The target is the transcriptional regulator ClgR from Mycobacterium tuberculosis.

Target sequence: MAALVREVVGDVLRGARMSQGRTLREVSDSARVSLGYLSEIERGRKEPSSELLSAICTALQLPLSVVLIDAGERMARQERLARATPAGRATGATIDASTKVVIAPVVSLAVA

Starting antibody Fv, numbered sequentially along each chain: VH: QVQLVQSGAEVKKPGASVKVSCKASGYTFTNHAIHWVRQAPGQGLEWMGRIIVRDGSTKYAPRLQDRVTMTRDTSTSTVYMELSSLRSEDTAVYYCARDDYNSPQYWGQGTTVTVSS VL: DVVMTQSPLSLPVTLGQPASISCKSSQSIDEDDDDITLNWFQQRPGQSPRRLIYETSKRTSGVPDRFSGSGSGTDFTLKISRVEAEDVGVYYCMQGDVSSRTFGQGTRLEIK

Computed backbone of the complex, before any changes:
């Protein structure tokens, strides 16, 4: 199954927090959100409001744009894998696949 | 690509100090803590400590706390580990590693430090 | 400090057969703390360590799916479903939280 936006964004926030050496409590206190609610956001079980997402990014001293770009790149990778699942088919269908005119990266991998 | 390049091998006498450098590239240096881990010949891995690069704060393994100092220079994207009052049992390969999800993920090549009289 | 005890310390395995490494902690690792993690590392002869598993069961990018981690509380396991020649090396578990890390003593995996 393709990951939901909240799951990808949550994992980006969790990874950033943990890699900085910041505790869940430290960030939840700074963002003025309960520890349990932040935990659920990080695990992708809750959708944060735009205001709350911004507050969490501020607490992490991390631009929201960086978070969204990272999330977008992860989602784009997942979307390419989903399209590439039937990549073993005959080539007559797409003009982008094997021609030198326009060649897009094609990844023939199963979505994990 | 994430890369950590460490300074070269060192030979020291007991009682001296050693300072090993770890230069980071391929990512935003201040977004990740750096761990130091050592491995004596034929032995397992021993966590020495970590530095939070963003603010320079440190945490050291209790066994080494009195002898180890970790610092960083954000202008050169470099972390340093200094171990003082060296003993023969400090002979080891010293690794730096970038944190990812509270865990060392990207490792340097290692720096051999030999302590002998 | 938390003590991590691995078994076996030496693990001879026939190529293509499964392998299992146990790691036991002196204190519960997942006791309601989202920031406490259990990790597995591989060190091939002459190389730096390589992270295989983080957060008990999550594979690091690029790690083959024949590696899996599981466990909770004080008992954790790394499994290799089919051992290959490149899997020779020493395997370490590690507990980590924001303040401290502790490695197990290592398990040497060899092809018999």

All structures, and all verdicts on binding, are computed rather than measured.

The first mutant combines heavy Arg54Gln and Asn102His, and the prediction, in brief, is far worse. In the starting design, the first incumbent, heavy Arg54 grazes target Gln20 and Gln61, while heavy Asn102 rests against target Met18. The mutant has no reliable pose, so its contacts offer no explanation.

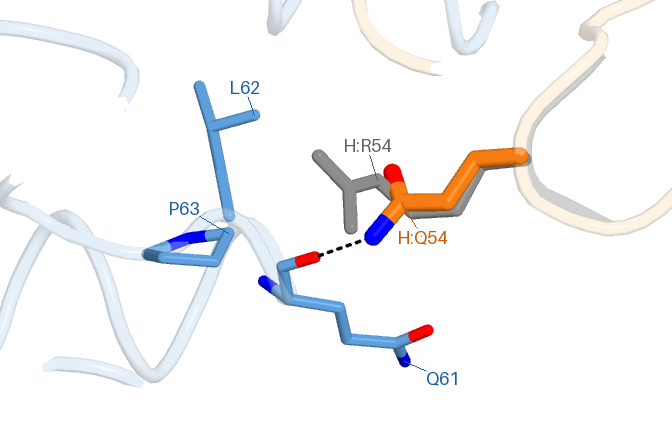
Heavy Arg54Gln near target Gln61, Leu62 and Pro63, with the old binder overlaid on the new pose, the old side chain gray, the new one orange and target residues blue. The close-ups each come from a single predicted structure, whose polar contacts are dashed; the text counts only contacts that most of the models share.

With heavy Asp99Met and Asn102Ile, predicted binding probably trails the incumbent's. Heavy position 99 stays marginal, while the isoleucine meets target Asp11, Gly15 and Arg74 instead of Met18, a rather polar setting for a hydrocarbon. The binder shifts, breaking the main-chain hydrogen bond between heavy Ala33 and target Ser19.

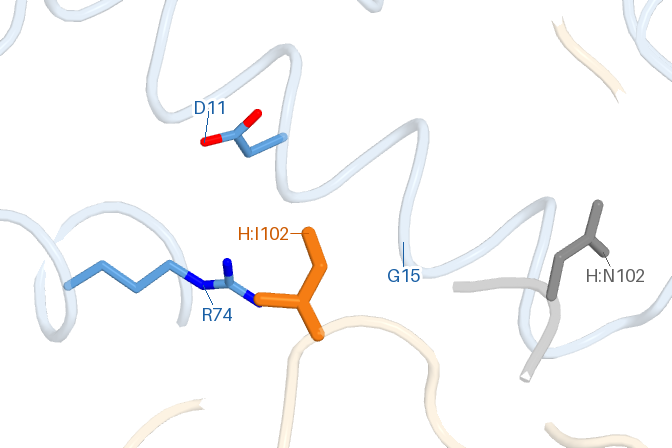
Heavy Asn102Ile in overlay, with target Asp11, Gly15 and Arg74.

The light Asp35Thr and Val98Tyr mutant seems, by prediction, to bind far less strongly. Light Asp35 ordinarily forms a salt bridge with target Arg17 and a hydrogen bond to the Leu24 backbone, and light Val98 lies against target Thr23. Lost charge or added bulk could be responsible, but no dependable pose emerges.

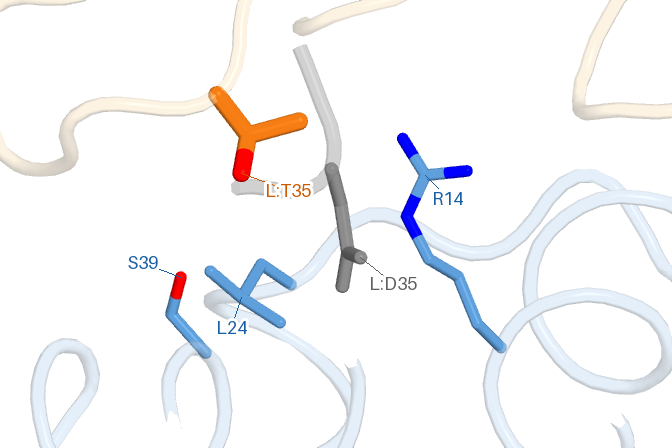
Light Asp35Thr in overlay, with target Arg14, Leu24 and Ser39.

For heavy Arg54Met with light Asp34His, the computed verdict is much worse. The methionine finds no steady partner. The histidine hydrogen-bonds to target Arg14 and Glu42 but gives up the aspartate's salt bridge to Arg43 and hydrogen bond to Ser39. The binder also moves, pulling heavy His32, Ala33 and Ile52 off target Ser19 and Gly21, which may outweigh the new bonds.

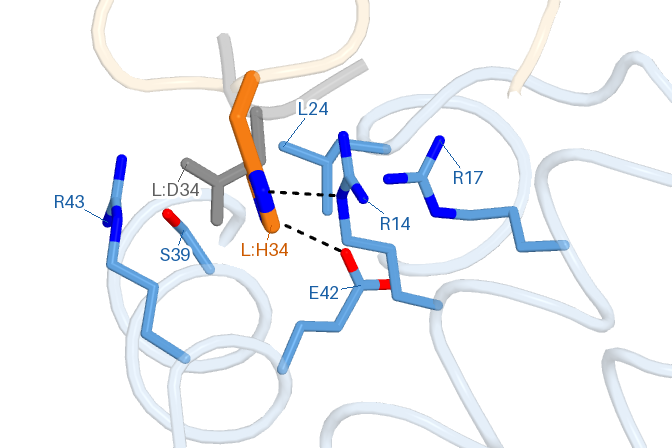
Light Asp34His in overlay, with target Arg14, Ser39, Glu42 and Arg43.

Modelled binding by the mutant carrying heavy His32Ser, Ala33Tyr and Arg54Ile plus light Val98Gln falls far behind the incumbent's. Heavy His32 and Ala33 both engage target Ser19, where a tyrosine might not fit. With four mutations and no trustworthy pose, that remains conjecture.

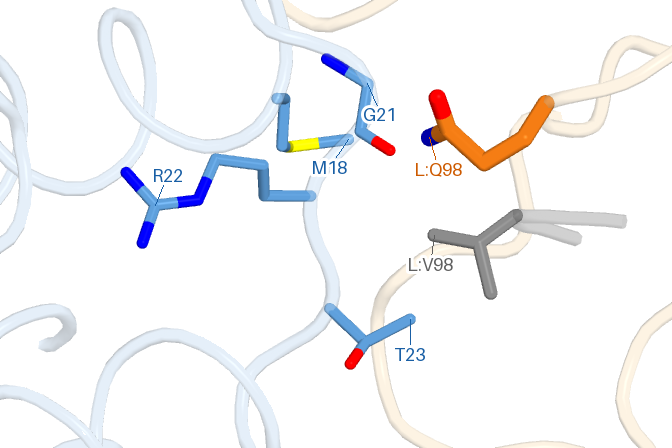
Light Val98Gln with target Met18, Gly21, Arg22 and Thr23.

The heavy Arg54Thr and Asp99Trp mutant appears in the model to bind about as strongly as the incumbent, which stays. The threonine gains a hydrogen bond to target Arg22, while the tryptophan, like the aspartate, only brushes Met18 and Ser19. Losses in the shifted pose, including the bond from heavy Asp100 to target Ser19, may offset the gain.

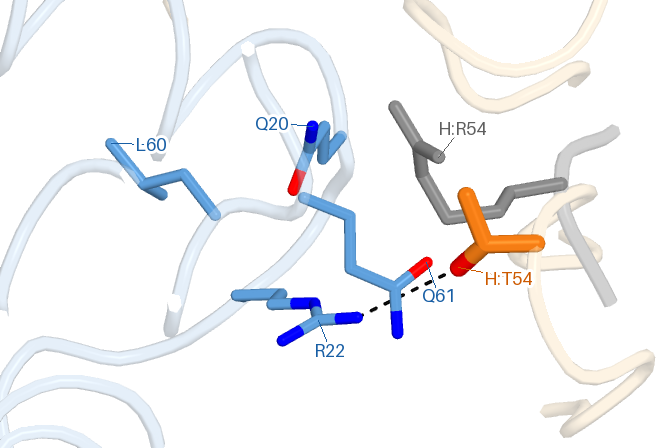
Heavy Arg54Thr with target Gln20, Arg22, Leu60 and Gln61.

Heavy Asp100Asn with light Asp35Leu is predicted to be, in a word, neutral, and is not kept. The asparagine loses the hydrogen bond to target Ser19, and the leucine loses both the salt bridge to Arg17 and the bond to Leu24. As the pose adjusts, light Asp34 takes over target Arg17, suggesting that neighboring carboxylates can cover for one another.

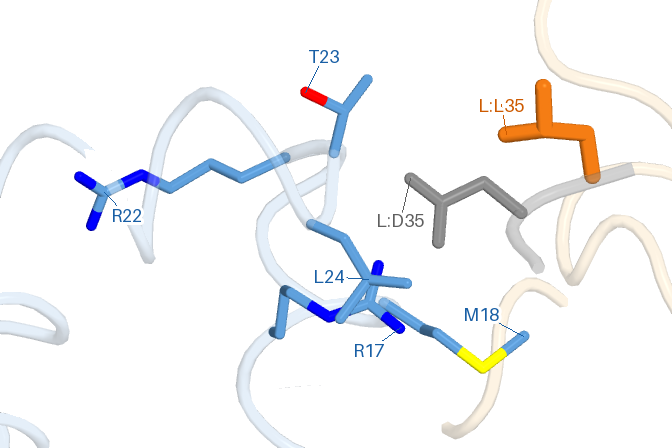
Light Asp35Leu with target Arg17, Met18 and Leu24.

With heavy Asp99Ser and light Thr37Val, computed binding lags far behind the incumbent's. Both original residues only skim target Met18, the aspartate also Ser19, and the mutant has no convincing pose. Such faint contacts do not explain so large a loss.

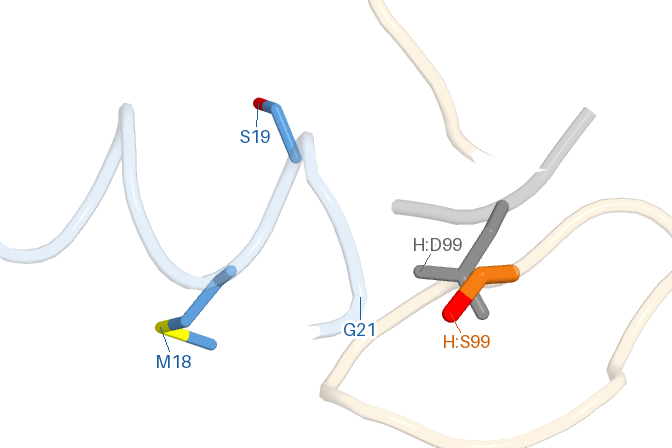
Heavy Asp99Ser with target Met18, Ser19 and Gly21.

The heavy Tyr101Arg and light Thr56Val mutant is expected to bind more strongly, and becomes the incumbent. Where the tyrosine hydrogen-bonds to target Asp11, the arginine forms a salt bridge, lies along Gly15 and Met18, and keeps the backbone bond to Ser19. The charge pairing plausibly outweighs repulsion from nearby target Arg14 and Arg74. Light position 56 has no steady contact in either form, though its contribution cannot be separated.

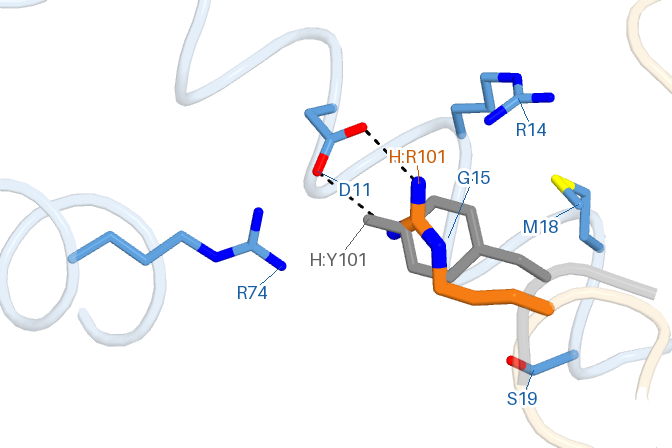
Heavy Tyr101Arg with target Asp11, Arg14, Gly15, Met18, Ser19 and Arg74.

Heavy Asp99Asn with Ser103Lys can be summed up as far worse in prediction. Position 99 remains at the fringe of target Ser19, and the lysine, replacing an unengaged serine, just reaches target Asp70 and Val111. The likelier cause is a shift that again detaches heavy His32, Ala33 and Ile52 from target Ser19 and Gly21.

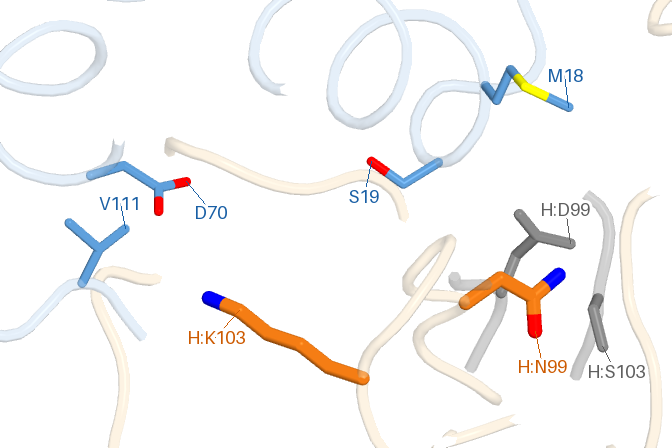
Heavy Asp99Asn and Ser103Lys with target Met18, Ser19, Asp70 and Val111.

When heavy Asp99Asn and Ser103Lys come with heavy Gln105His and light Ile29Leu, predicted binding also falls far short of the incumbent's. The asparagine's backbone now bonds to target Ser19, but the other three positions make no lasting contact before or after. The same heavy-chain contacts with target Ser19 and Gly21 disappear.

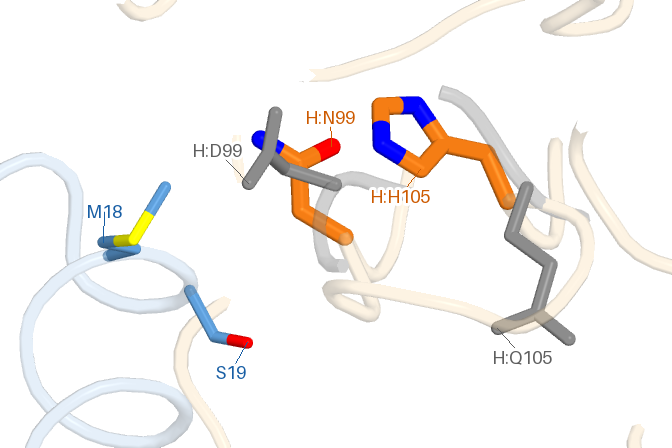
Heavy Asp99Asn and Gln105His with target Met18 and Ser19.

A mutant joining heavy Asp99Asn, Ser103Lys and Pro104Leu to light Asp32Glu seems, as modelled, to bind slightly more strongly, and all four mutations are carried forward. Heavy Asn99 hydrogen-bonds to the backbone of target Met18 and Ser19, consistent with an amide donating bonds where a carboxylate cannot. Light Glu32 bonds through its backbone to target Arg43, although light Glu55 loses its salt bridge to target Arg14. Heavy positions 103 and 104 have no steady contact. Replacing the proline may let the loop accommodate its altered neighbors, but no mutant isolates this.

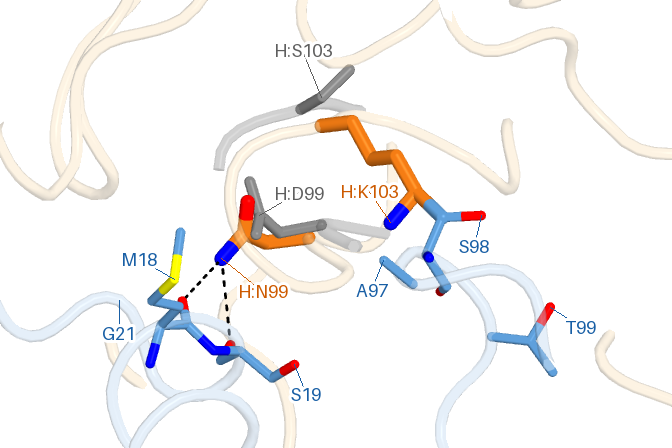
Heavy Asp99Asn and Ser103Lys in overlay, with target Met18, Ser19, Gly21 and Ala97.

For heavy His32Gly, Asp100Leu and Arg101Phe with light Val98Trp, the one-word prediction is worse. The leucine reaches target Leu62, and the phenylalanine settles on a largely hydrophobic patch including Val12, Leu62 and Val66. These contacts apparently fail to repay the lost salt bridge to target Asp11 and the lost hold of heavy positions 32 and 33 on target Ser19. The tryptophan also lacks the valine's contact with target Met18.

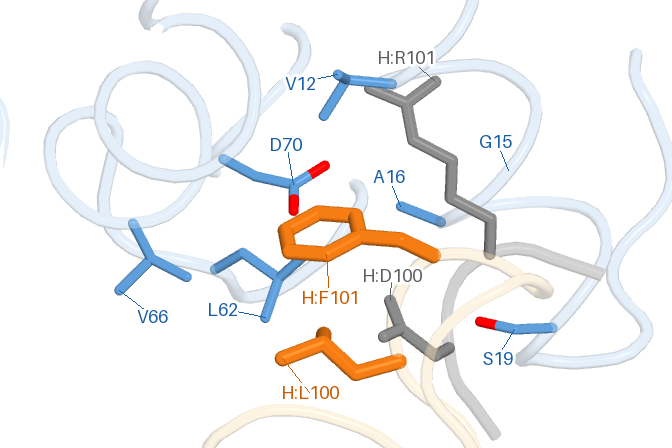
Heavy Arg101Phe and Asp100Leu in overlay, with target Val12, Ala16, Leu62 and Val66.

Computed binding by the light Val98Leu and Ser99Glu mutant trails that of the incumbent. The valine spans target Met18, Gly21, Arg22 and Thr23, whereas the leucine keeps only the first two, and the glutamate, like the serine, hardly engages. Heavy Ile52 also slips off target Gly21 and Arg22. The compact valine may simply fit this loop better.

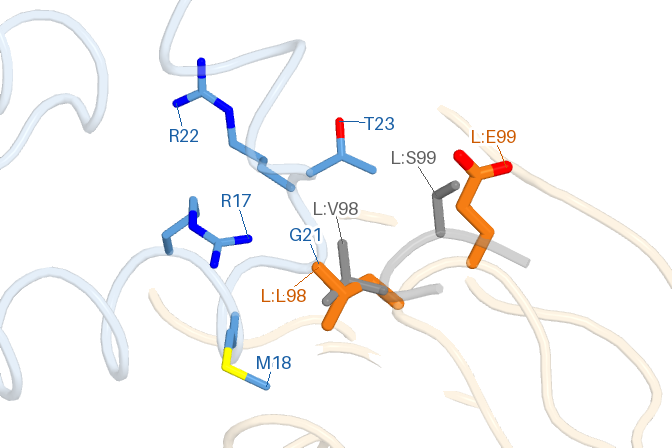
Light Val98Leu and Ser99Glu with target Met18, Gly21, Arg22 and Thr23.

The light Glu31Asp and Lys58Ile mutant is predicted to bind more strongly, and takes over as incumbent. Neither position contacts the target steadily before or after, so any explanation is indirect. Heavy Ile52 gains contact with target Gln20, and light Asp35 trades its bond to target Leu24 for packing against Met18. Removing a positive charge may help, since light Lys58 lies near target Arg14 in the starting design.

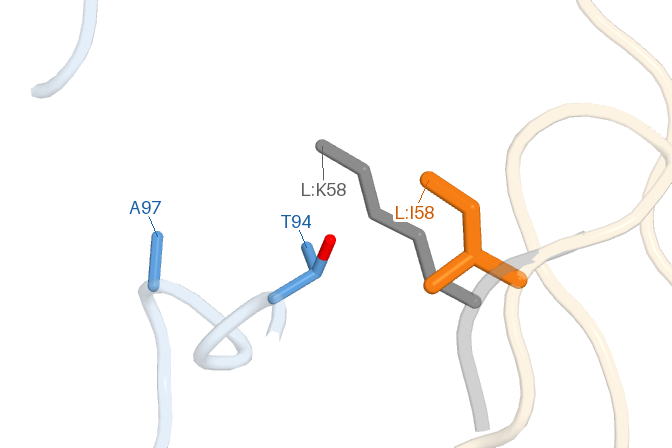
Light Lys58Ile with target Thr94 and Ala97.

Heavy His32Tyr, Asn99Gln, Arg101His and Tyr106His together earn a computed verdict of neutral, and the incumbent stays. The glutamine rests on target Ser19 without the asparagine's hydrogen bonds. Heavy His101 loses the salt bridge to target Asp11 but bonds to the Ala97 backbone, heavy Tyr32 bonds to the backbone of target Val111, and heavy position 106 remains unengaged. The new contacts toward the target's C-terminus may balance the losses.

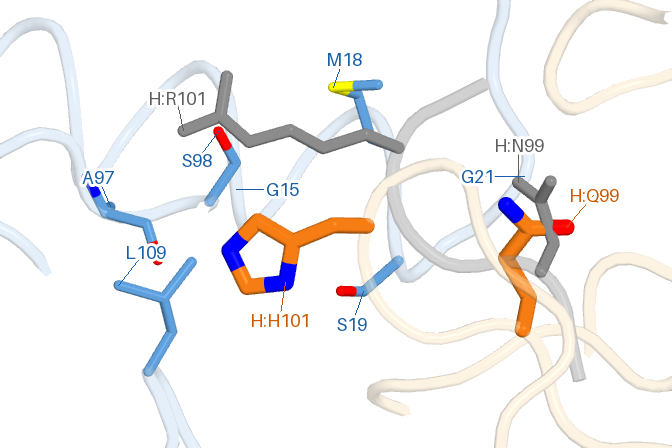
Heavy Arg101His and Asn99Gln with target Gly15, Ser19, Ala97 and Leu109.

The best design overall carries heavy Asp99Asn, Tyr101Arg, Ser103Lys and Pro104Leu, with light Glu31Asp, Asp32Glu, Thr56Val and Lys58Ile. It is predicted to bind far better than the starting design, through a confidently modelled interface.

Final sequence: VH: QVQLVQSGAEVKKPGASVKVSCKASGYTFTNHAIHWVRQAPGQGLEWMGRIIVRDGSTKYAPRLQDRVTMTRDTSTSTVYMELSSLRSEDTAVYYCARNDRNKLQYWGQGTTVTVSS VL: DVVMTQSPLSLPVTLGQPASISCKSSQSIDDEDDDITLNWFQQRPGQSPRRLIYEVSIRTSGVPDRFSGSGSGTDFTLKISRVEAEDVGVYYCMQGDVSSRTFGQGTRLEIK

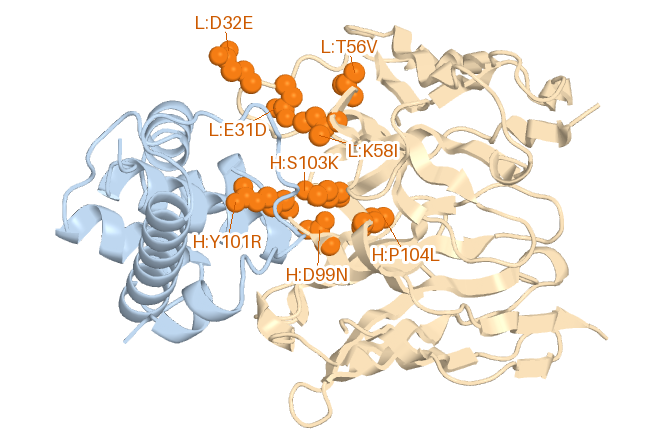
The final complex, with the target pale blue, the binder pale orange and side chains that differ from the start as orange spheres.

The predictions favor a binder that grips target Met18 through Thr23, where a helix runs into a loop. Heavy Ala33 pairs backbone to backbone with target Ser19, an amide at heavy 99 bonds to the target's main chain, and heavy His32 and Asn102 pack alongside. Compact branched hydrocarbons, heavy Ile52 and light Val98, cover the loop.

Around that core, the predictions favor complementary charge. Arginine at heavy 101 meets target Asp11, although histidine is tolerated in one combination. Aspartates at light 34, light 35 and heavy 55 meet target Arg25, the Arg14 and Arg17 pair, and Arg22, respectively.

The predictions disfavor combinations that dislodge heavy Ala33 from target Ser19 or enlarge light Val98, and extra hydrophobic contact elsewhere does not appear to compensate. Since every mutant carries several mutations, these preferences are inferences, and they depend on context: heavy Asn99 and Lys103 accompany either a large predicted loss or a slight gain, according to what changes with them.